The target is the phage gp6-like head-tail connector protein from Bacillota.

Target sequence: MSSADVLVECKRGMDIPDDNTEFDGVLSQKIMIVKAFARGAGVSDAMLADDLGIGMIVLGVSDLWNQESGEVKFSSAFQLFLNQLAIRSRG

Starting nanobody, numbered sequentially along the chain: QVQLVESGGGLVQPGGSLRLSCAASRSVSPRDLWGWYRQAPGKERESVASHLRSGLTAYADSVKGRFTISRDNAKNTVYLQMNSLKPEDTAVYYCTTKSMRGGPESWGQGTQVTVSS

In silico complex, binder last:
Amino acid sequence: MSSADVLVECKRGMDIPDDNTEFDGVLSQKIMIVKAFARGAGVSDAMLADDLGIGMIVLGVSDLWNQESGEVKFSSAFQLFLNQLAIRSRG
Amino acid sequence: QVQLVESGGGLVQPGGSLRLSCAASRSVSPRDLWGWYRQAPGKERESVASHLRSGLTAYADSVKGRFTISRDNAKNTVYLQMNSLKPEDTAVYYCTTKSMRGGPESWGQGTQVTVSS
Repeated sequence: MSSADVLVECKRGMDIPDDNTEFDGVLSQKIMIVKAFARGAGVSDAMLADDLGIGMIVLGVSDLWNQESGEVKFSSAFQLFLNQLAIRSRG
Repeated sequence: QVQLVESGGGLVQPGGSLRLSCAASRSVSPRDLWGWYRQAPGKERESVASHLRSGLTAYADSVKGRFTISRDNAKNTVYLQMNSLKPEDTAVYYCTTKSMRGGPESWGQGTQVTVSS
């Protein structure tokens, strides 16, 4: 699934219309942060492209979106998906 | 805020099964996160299962293969099917939902699950 597909999924997850591009830049930056965090935790690029990986990225972006300025804290739900994908990346 | 009501807890022998239900007071978006957490006496609350949307679920290592989260959008209800129960599964189980757009999580008041001979 392409980078454009992840951005579209993030917008849909947060009820932002497909044709509203106001937040595309901020969302793209958050997508990059979540992907970098997941790679650091052992998630492969193949698993990041998987549907479960896309779901985890959307959740991680939502977690960052809802943070107060200066905080980076991922939810327990994100951690469940992250652990599951990291395990699959080793197999 | 949506109100959540858990049911289906109880006393069961090791190896048994229970199905927890969590009904929402109103429609919850199909894209919103549902979760189950549990808290045993003297322990911190831990995430057990999460449902993001159809086919996208995740579980704590301690329950993987034994517990299944599922959702019925028409009934505004999420379920936790718990099989092969162990004494260490004894806890109060809480259901949660969270908007992906932000705002506070909604939490139920909990349902007790006790696994004992």

All structures and effects on binding described here come from computation, and none has been measured.

## Mutant 1: M100I+R101K+G102R

With M100I+R101K+G102R in CDR3, predicted binding is much weaker than for the starting nanobody, which remains the template. There, M100 lies against target V58, L59 and S62 and hydrogen-bonds to S62 through its backbone. Binder R101 rests on target M14 and D15, while G102 grazes target N66. The mutant cannot be placed reliably on the target, and the loss cannot be assigned to any one substitution.

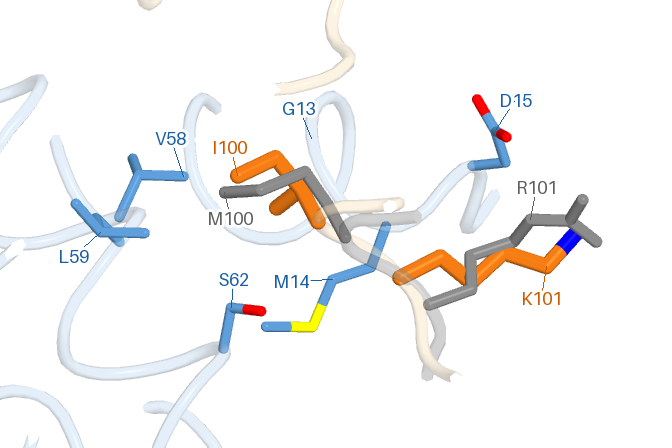
M100I and R101K near target M14, D15, V58, L59 and S62, with old side chains in gray, new ones in orange and target residues in blue. Throughout, dashed lines are the polar contacts of just the one model drawn; some don't hold up in repeat predictions, and the text doesn't count them.

## Mutant 2: R53K

The CDR2 substitution R53K is predicted to impair binding. The template's arginine forms a salt bridge with target E9, whereas lysine only brushes target R12. Elsewhere, binder R31 shifts from target R12 to D15 and binder L33 reaches target L59, but the backbone of binder T57 loses its hydrogen bond to target Q84. Positive charge alone appears insufficient here, perhaps because lysine lacks arginine's reach and broad hydrogen-bonding group.

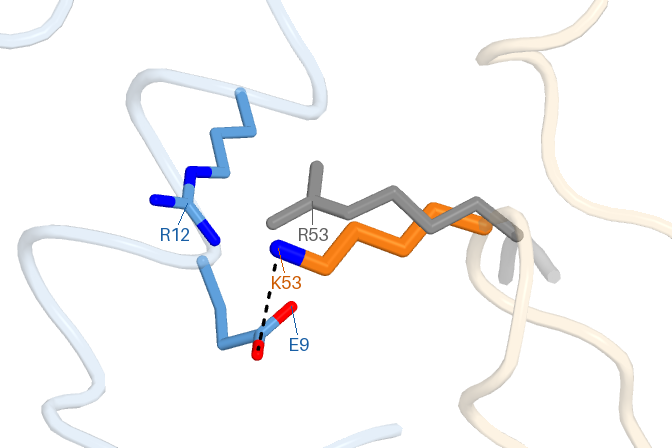
R53K beside target E9 and R12, with the old binder superimposed on the new pose.

## Mutant 3: L56I

Predicted binding is stronger with L56I, also in CDR2, and this mutant becomes the template. Leucine contacts target D51 and L52; isoleucine keeps both and adds target F81. Branching closer to the backbone may let it fit this largely hydrophobic patch more fully. Binder R31 also gains a salt bridge with target E9, although it now sits near the like charge of target R12.

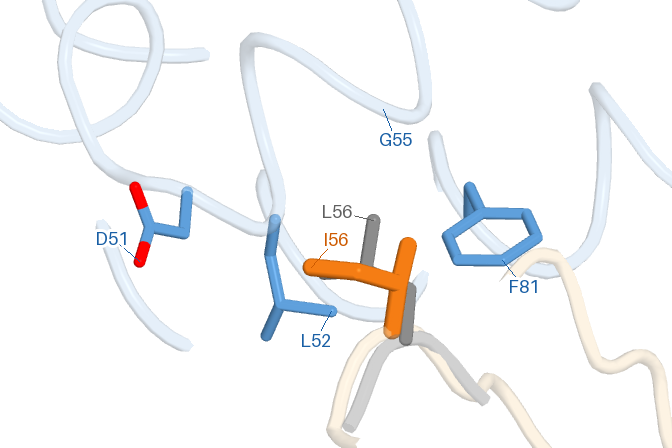
L56I with target D51, L52, G55 and F81.

## Mutant 4: R53K+I56V+G103Y

R53K+I56V+G103Y is predicted to impair binding severely, and yields no dependable model of the complex. It replaces the arginine paired with target E9, shortens the side chain against target D51, L52 and F81, and puts an aromatic ring on a CDR3 glycine at the edge of target N66. R53K was already unfavorable alone, but the shares of the other substitutions are unknown.

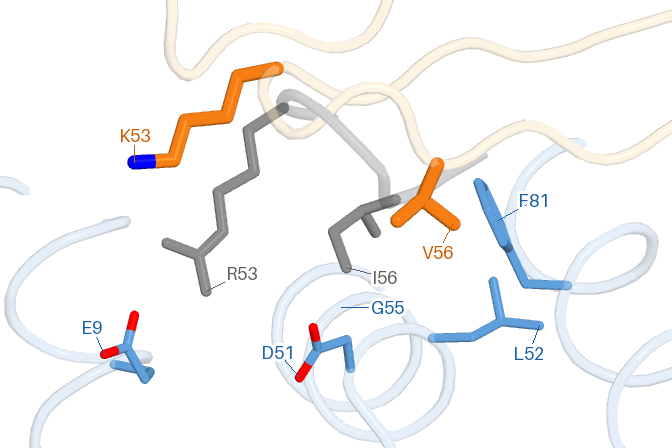
I56V and R53K with target E9, D51, L52 and F81.

## Mutant 5: R101L

R101L alone makes predicted binding much weaker. In the template, this CDR3 arginine lies along target M14 and D15, and its backbone hydrogen-bonds to target N66. Leucine is hydrophobic, but shorter and uncharged, so it is plausibly a poor partner for the acidic loop residue D15. The mutant's position on the target is too uncertain to confirm this.

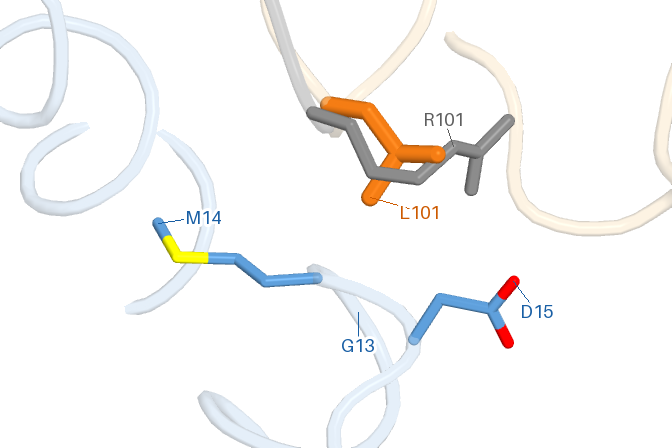
R101L near target G13, M14 and D15.

## Mutant 6: A58K

Predicted binding falls sharply with A58K in CDR2. The alanine's methyl group sits against L80 and F81 on a target helix. No credible arrangement emerges for the lysine mutant, probably because a long, charged side chain finds neither room nor a polar partner on this hydrophobic surface.

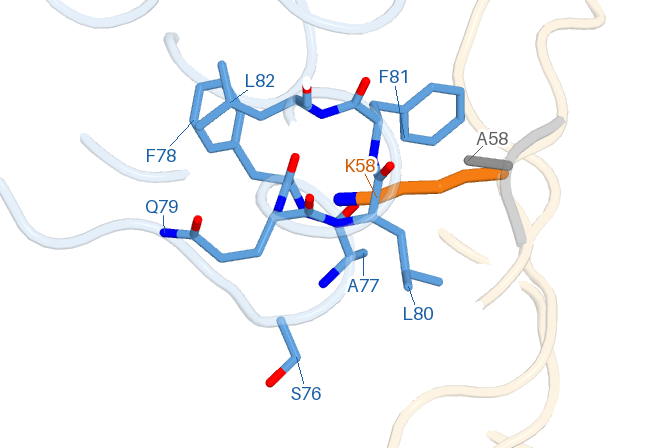
A58K near target A77, L80 and F81, with the mutant superimposed on the earlier design's pose.

## Mutant 7: R53S+M100L+G102T

For R53S+M100L+G102T, predicted binding is weaker than the template's. Serine at binder position 53 gives up the salt bridge to target E9 and finds no lasting contact. L100 retains target S62 and the backbone hydrogen bond to it, but trades target V58 and L59 for G13. T102, like glycine, only skims target N66.

In CDR1, R31 switches its salt bridge from target E9 to D15, and L33 moves from target A77 to L59. Leaving E9 without either arginine is a plausible cost, although this mutant does not separate the substitutions.

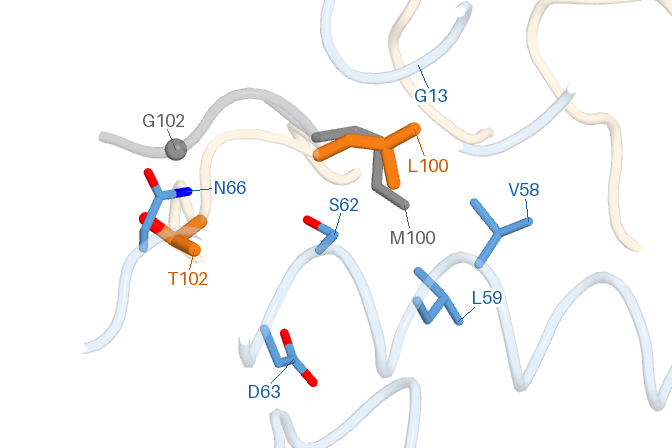
M100L and G102T with target G13, V58, L59, S62 and N66.

## Mutant 8: L33V

Shortening a CDR1 side chain through L33V is predicted to impair binding. Leucine rests on target A77, while valine makes only glancing contact with target A77 and L59, suggesting that it is too short to fill the space. Binder S50 now meets A77, and binder R101 hydrogen-bonds to the backbone of target M14, but R31 loses its salt bridge to target E9.

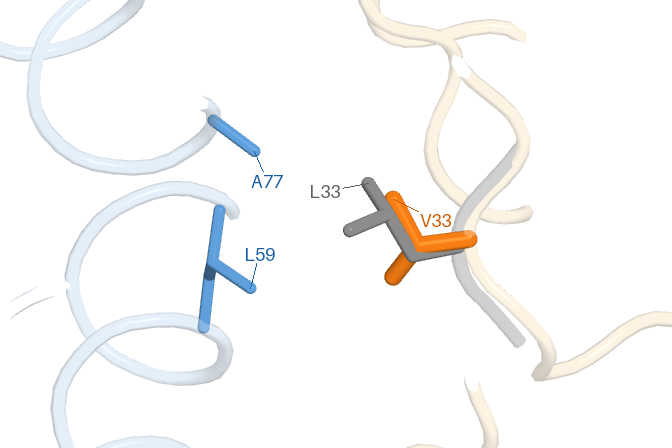
L33V with target L59 and A77.

## Mutant 9: L52W+M100W+R101L

L52W+M100W+R101L leaves predicted binding far weaker, with no trustworthy placement of the nanobody. In the template, binder L52 in CDR2 contacts target G55 and F81, and M100 lies against target V58, L59 and S62. Tryptophan could crowd either site. However, R101L caused a large loss by itself, so this result says little about the tryptophans.

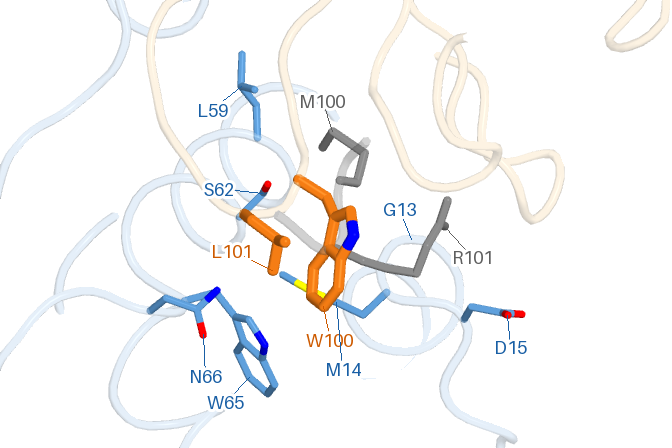
M100W and R101L near target M14, D15, L59, S62 and W65.

## Mutant 10: R53S+M100L+G102N

The combination R53S+M100L+G102N is predicted to impair binding. S53 again makes no stable contact, and N102 remains marginal at target N66. L100 lies against target G13 and S62, with backbone hydrogen bonds to S62 and N66. Binder R31 leaves target E9 for D15 and the backbone of R12, binder R101 bonds to the backbone of target D15, and binder L33 loses target A77. As in mutant 7, new polar contacts do not appear to offset what is lost, including the pairing with E9.

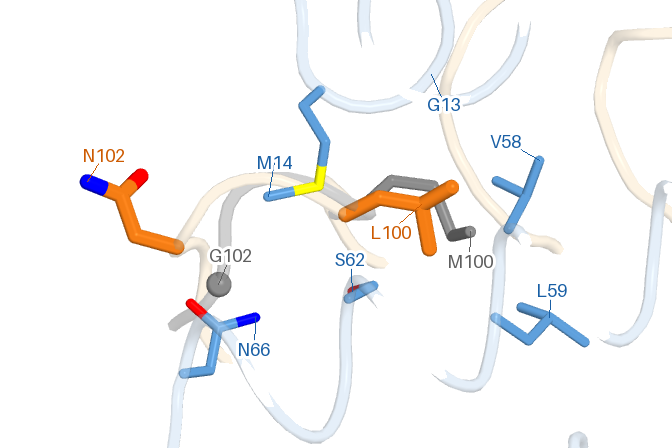
M100L and G102N with target G13, V58, L59, S62 and N66.

## Mutant 11: R101Q

With R101Q, predicted binding is much weaker. The arginine's contacts with target M14 and D15 have no reliable counterpart, since the mutant's binding mode is unresolved. Polar glutamine thus serves no better than hydrophobic leucine. Both are shorter than arginine and neutral, which suggests that length, positive charge or both matter beside this part of the target.

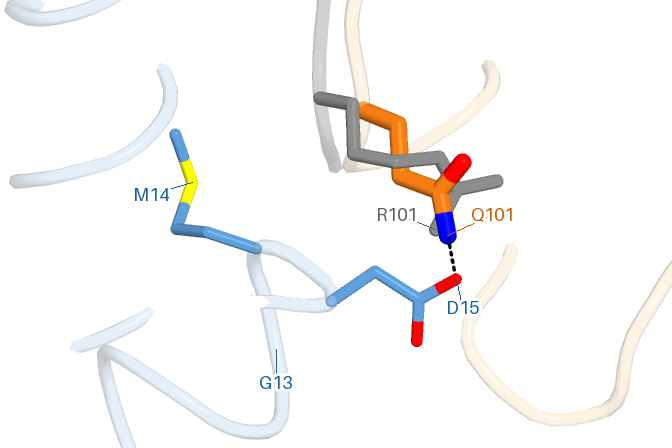
R101Q near target G13, M14 and D15.

## Mutant 12: R53Y

R53Y is predicted to impair binding greatly. In place of the salt bridge, tyrosine hydrogen-bonds to target E9 and to the backbone of E9 and G13, and lies against target R12, G13 and V58. Binder R31, M100 and R101 also gain contacts along target residues 12 to 14. However, R31 loses its own salt bridge to E9, and binder L33 leaves target A77.

The contacts do not readily explain so large a loss. What tyrosine shares with lysine and serine at this position is the absence of a salt bridge to E9.

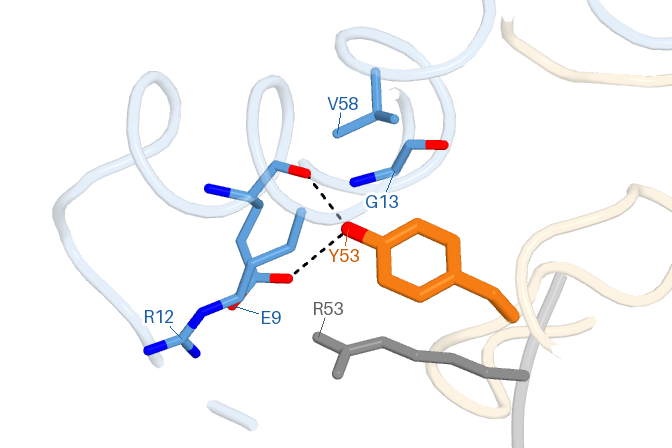
R53Y with target E9, R12, G13 and V58, with the old binder superimposed on the new pose.

## Mutant 13: M100L

On its own, M100L is predicted to improve binding, and it joins L56I in the template. Leucine exchanges methionine's contacts with target V58 and L59 for one with G13, stays against S62, and extends its backbone hydrogen bonding from S62 to N66 as well. The more compact, less flexible side chain may seat CDR3 better between the target helices. The losses in mutants 7 and 10 therefore probably arose from R53S, the substitutions at position 102, or both.

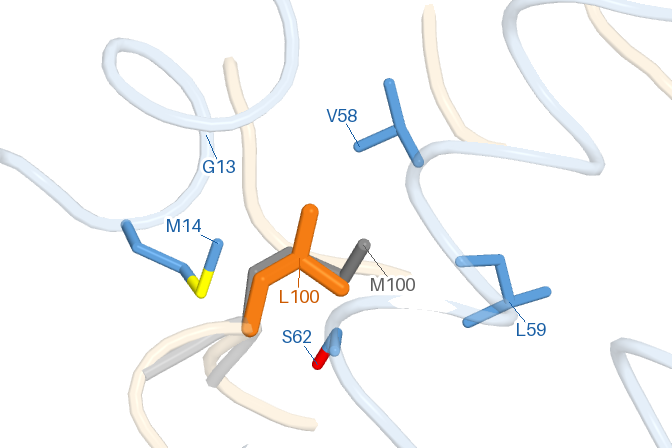
M100L with target G13, M14, V58, L59 and S62.

## Mutant 14: L52I

Predicted binding is far weaker after L52I in CDR2. The binder's leucine lies over target G55, where the lack of a side chain allows a close approach to the helix. Isoleucine contacts target L59 and F81 instead, and binder R31 is no longer close to the like charge of target R12. Neither change looks damaging, but the loss of the fit over G55 may matter. The same exchange was favorable at binder position 56, so the preferred branching evidently depends on the site.

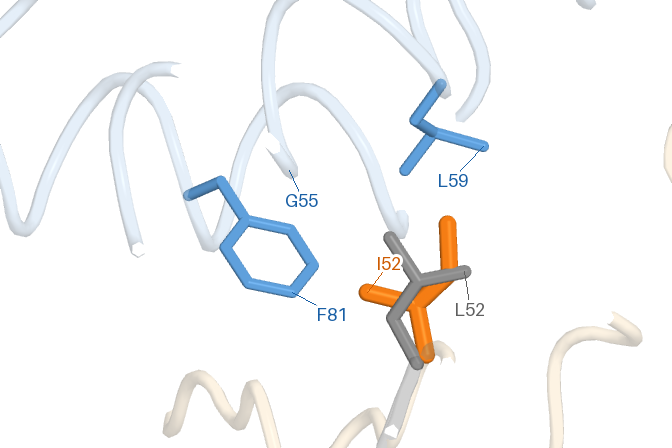
L52I with target G55, L59 and F81.

## Mutant 15: L100F

L100F is predicted to impair binding substantially. The template's leucine fits against target G13 and S62 while its backbone bonds to S62 and N66, whereas the phenylalanine mutant gives no convincing complex. A rigid aromatic ring may be too bulky for a site that accepts methionine and leucine, and could hold the CDR3 backbone away from its partners.

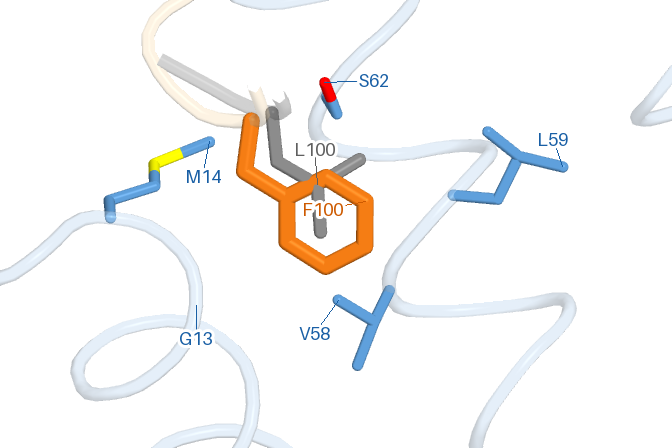
L100F near target G13, M14, V58, L59 and S62.

## Mutant 16: D32A+K98R+P104V

D32A+K98R+P104V gives stronger predicted binding, and all three substitutions enter the template. In CDR3, K98 was only at the fringe of target D63, whereas R98 forms a salt bridge with it and a hydrogen bond with target S62. Binder positions 32 in CDR1 and 104 in CDR3 have no persistent target contact before or after.

Nearby, the backbone of binder G102 gains a hydrogen bond to target N66, and binder R101 now bonds to the backbone of target D15 instead of resting against that residue. Binder R31 is also relieved of the nearby like charge of target R12. K98R offers the most direct explanation, but it is not tested alone, and the other substitutions could act through loop shape or overall charge.

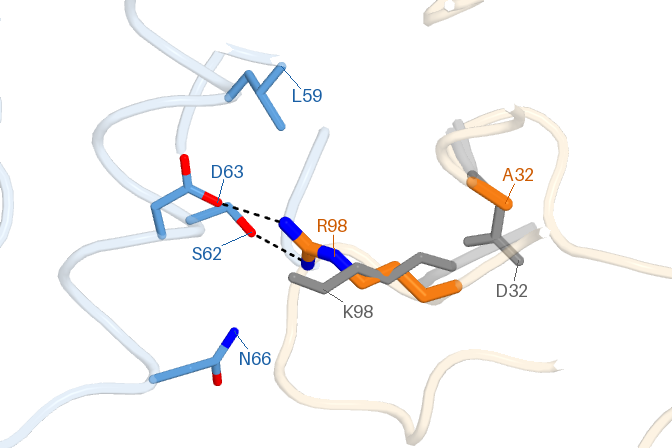
K98R and D32A with target L59, S62, D63 and N66.

## Mutant 17: Y59R

Y59R leaves predicted binding essentially unchanged, and the template keeps its tyrosine. With either residue, this CDR2 position hydrogen-bonds to target Q84 through its backbone. Because that bond does not involve the side chain, it can plausibly survive even a large change in chemistry.

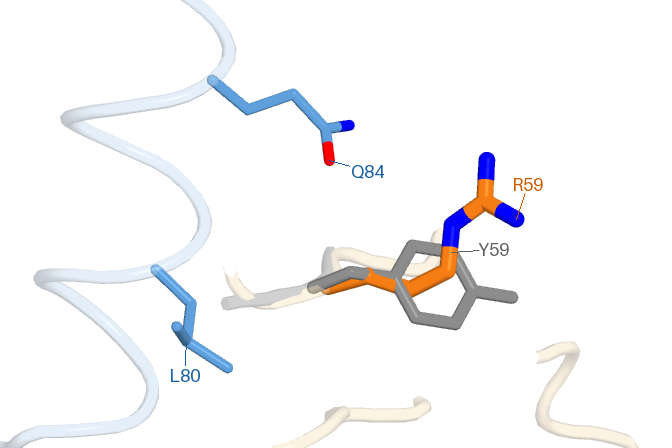
Y59R with target L80 and Q84.

## The resulting design

The best design is mutant 16, which carries D32A+L56I+K98R+M100L+P104V. Its predicted binding is much stronger than that of the starting nanobody, and its interface is modelled with confidence.

Final sequence: QVQLVESGGGLVQPGGSLRLSCAASRSVSPRALWGWYRQAPGKERESVASHLRSGITAYADSVKGRFTISRDNAKNTVYLQMNSLKPEDTAVYYCTTRSLRGGVESWGQGTQVTVSS

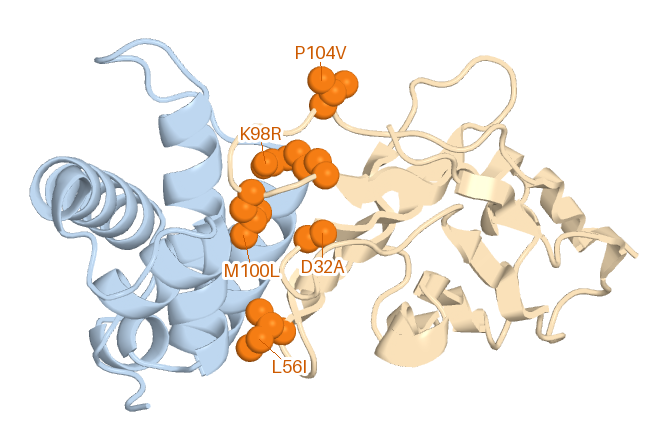
The whole final complex, with the target in pale blue, the binder in pale orange and the side chains that differ from the start as orange spheres.

## What the target wants from a binder

The predictions favor closely fitted aliphatic side chains against the target's helices. These are leucine at binder position 33 against target L59 and A77, leucine at 52 over target G55, isoleucine at 56 against target D51, L52 and F81, alanine at 58 against target L80 and F81, and leucine at 100 against target G13 and S62.

Near the target's acidic residues, they favor arginine: at binder position 101 beside M14 and D15, at 53 near E9, and probably at 98 opposite D63. The salt bridge from R53 is not among the final model's contacts, but every earlier mutant that replaced this arginine fared worse.

Backbone hydrogen bonds complete the modelled interface, from binder T57 and Y59 to target Q84, from L100 to target S62, and from G102 to target N66. Position 59 accordingly tolerates arginine as well as tyrosine. Binder R31, S47 and D61 also contact the target, around R12, L80 and N83 respectively, but are never varied.

The predictions argue against a long, charged side chain at binder position 58, an aromatic ring at 53 or 100, and shorter neutral residues at 101. Even the conservative substitutions L33V, L52I and R53K are unfavorable, so the exact shape of a side chain appears to matter here as much as its chemical class.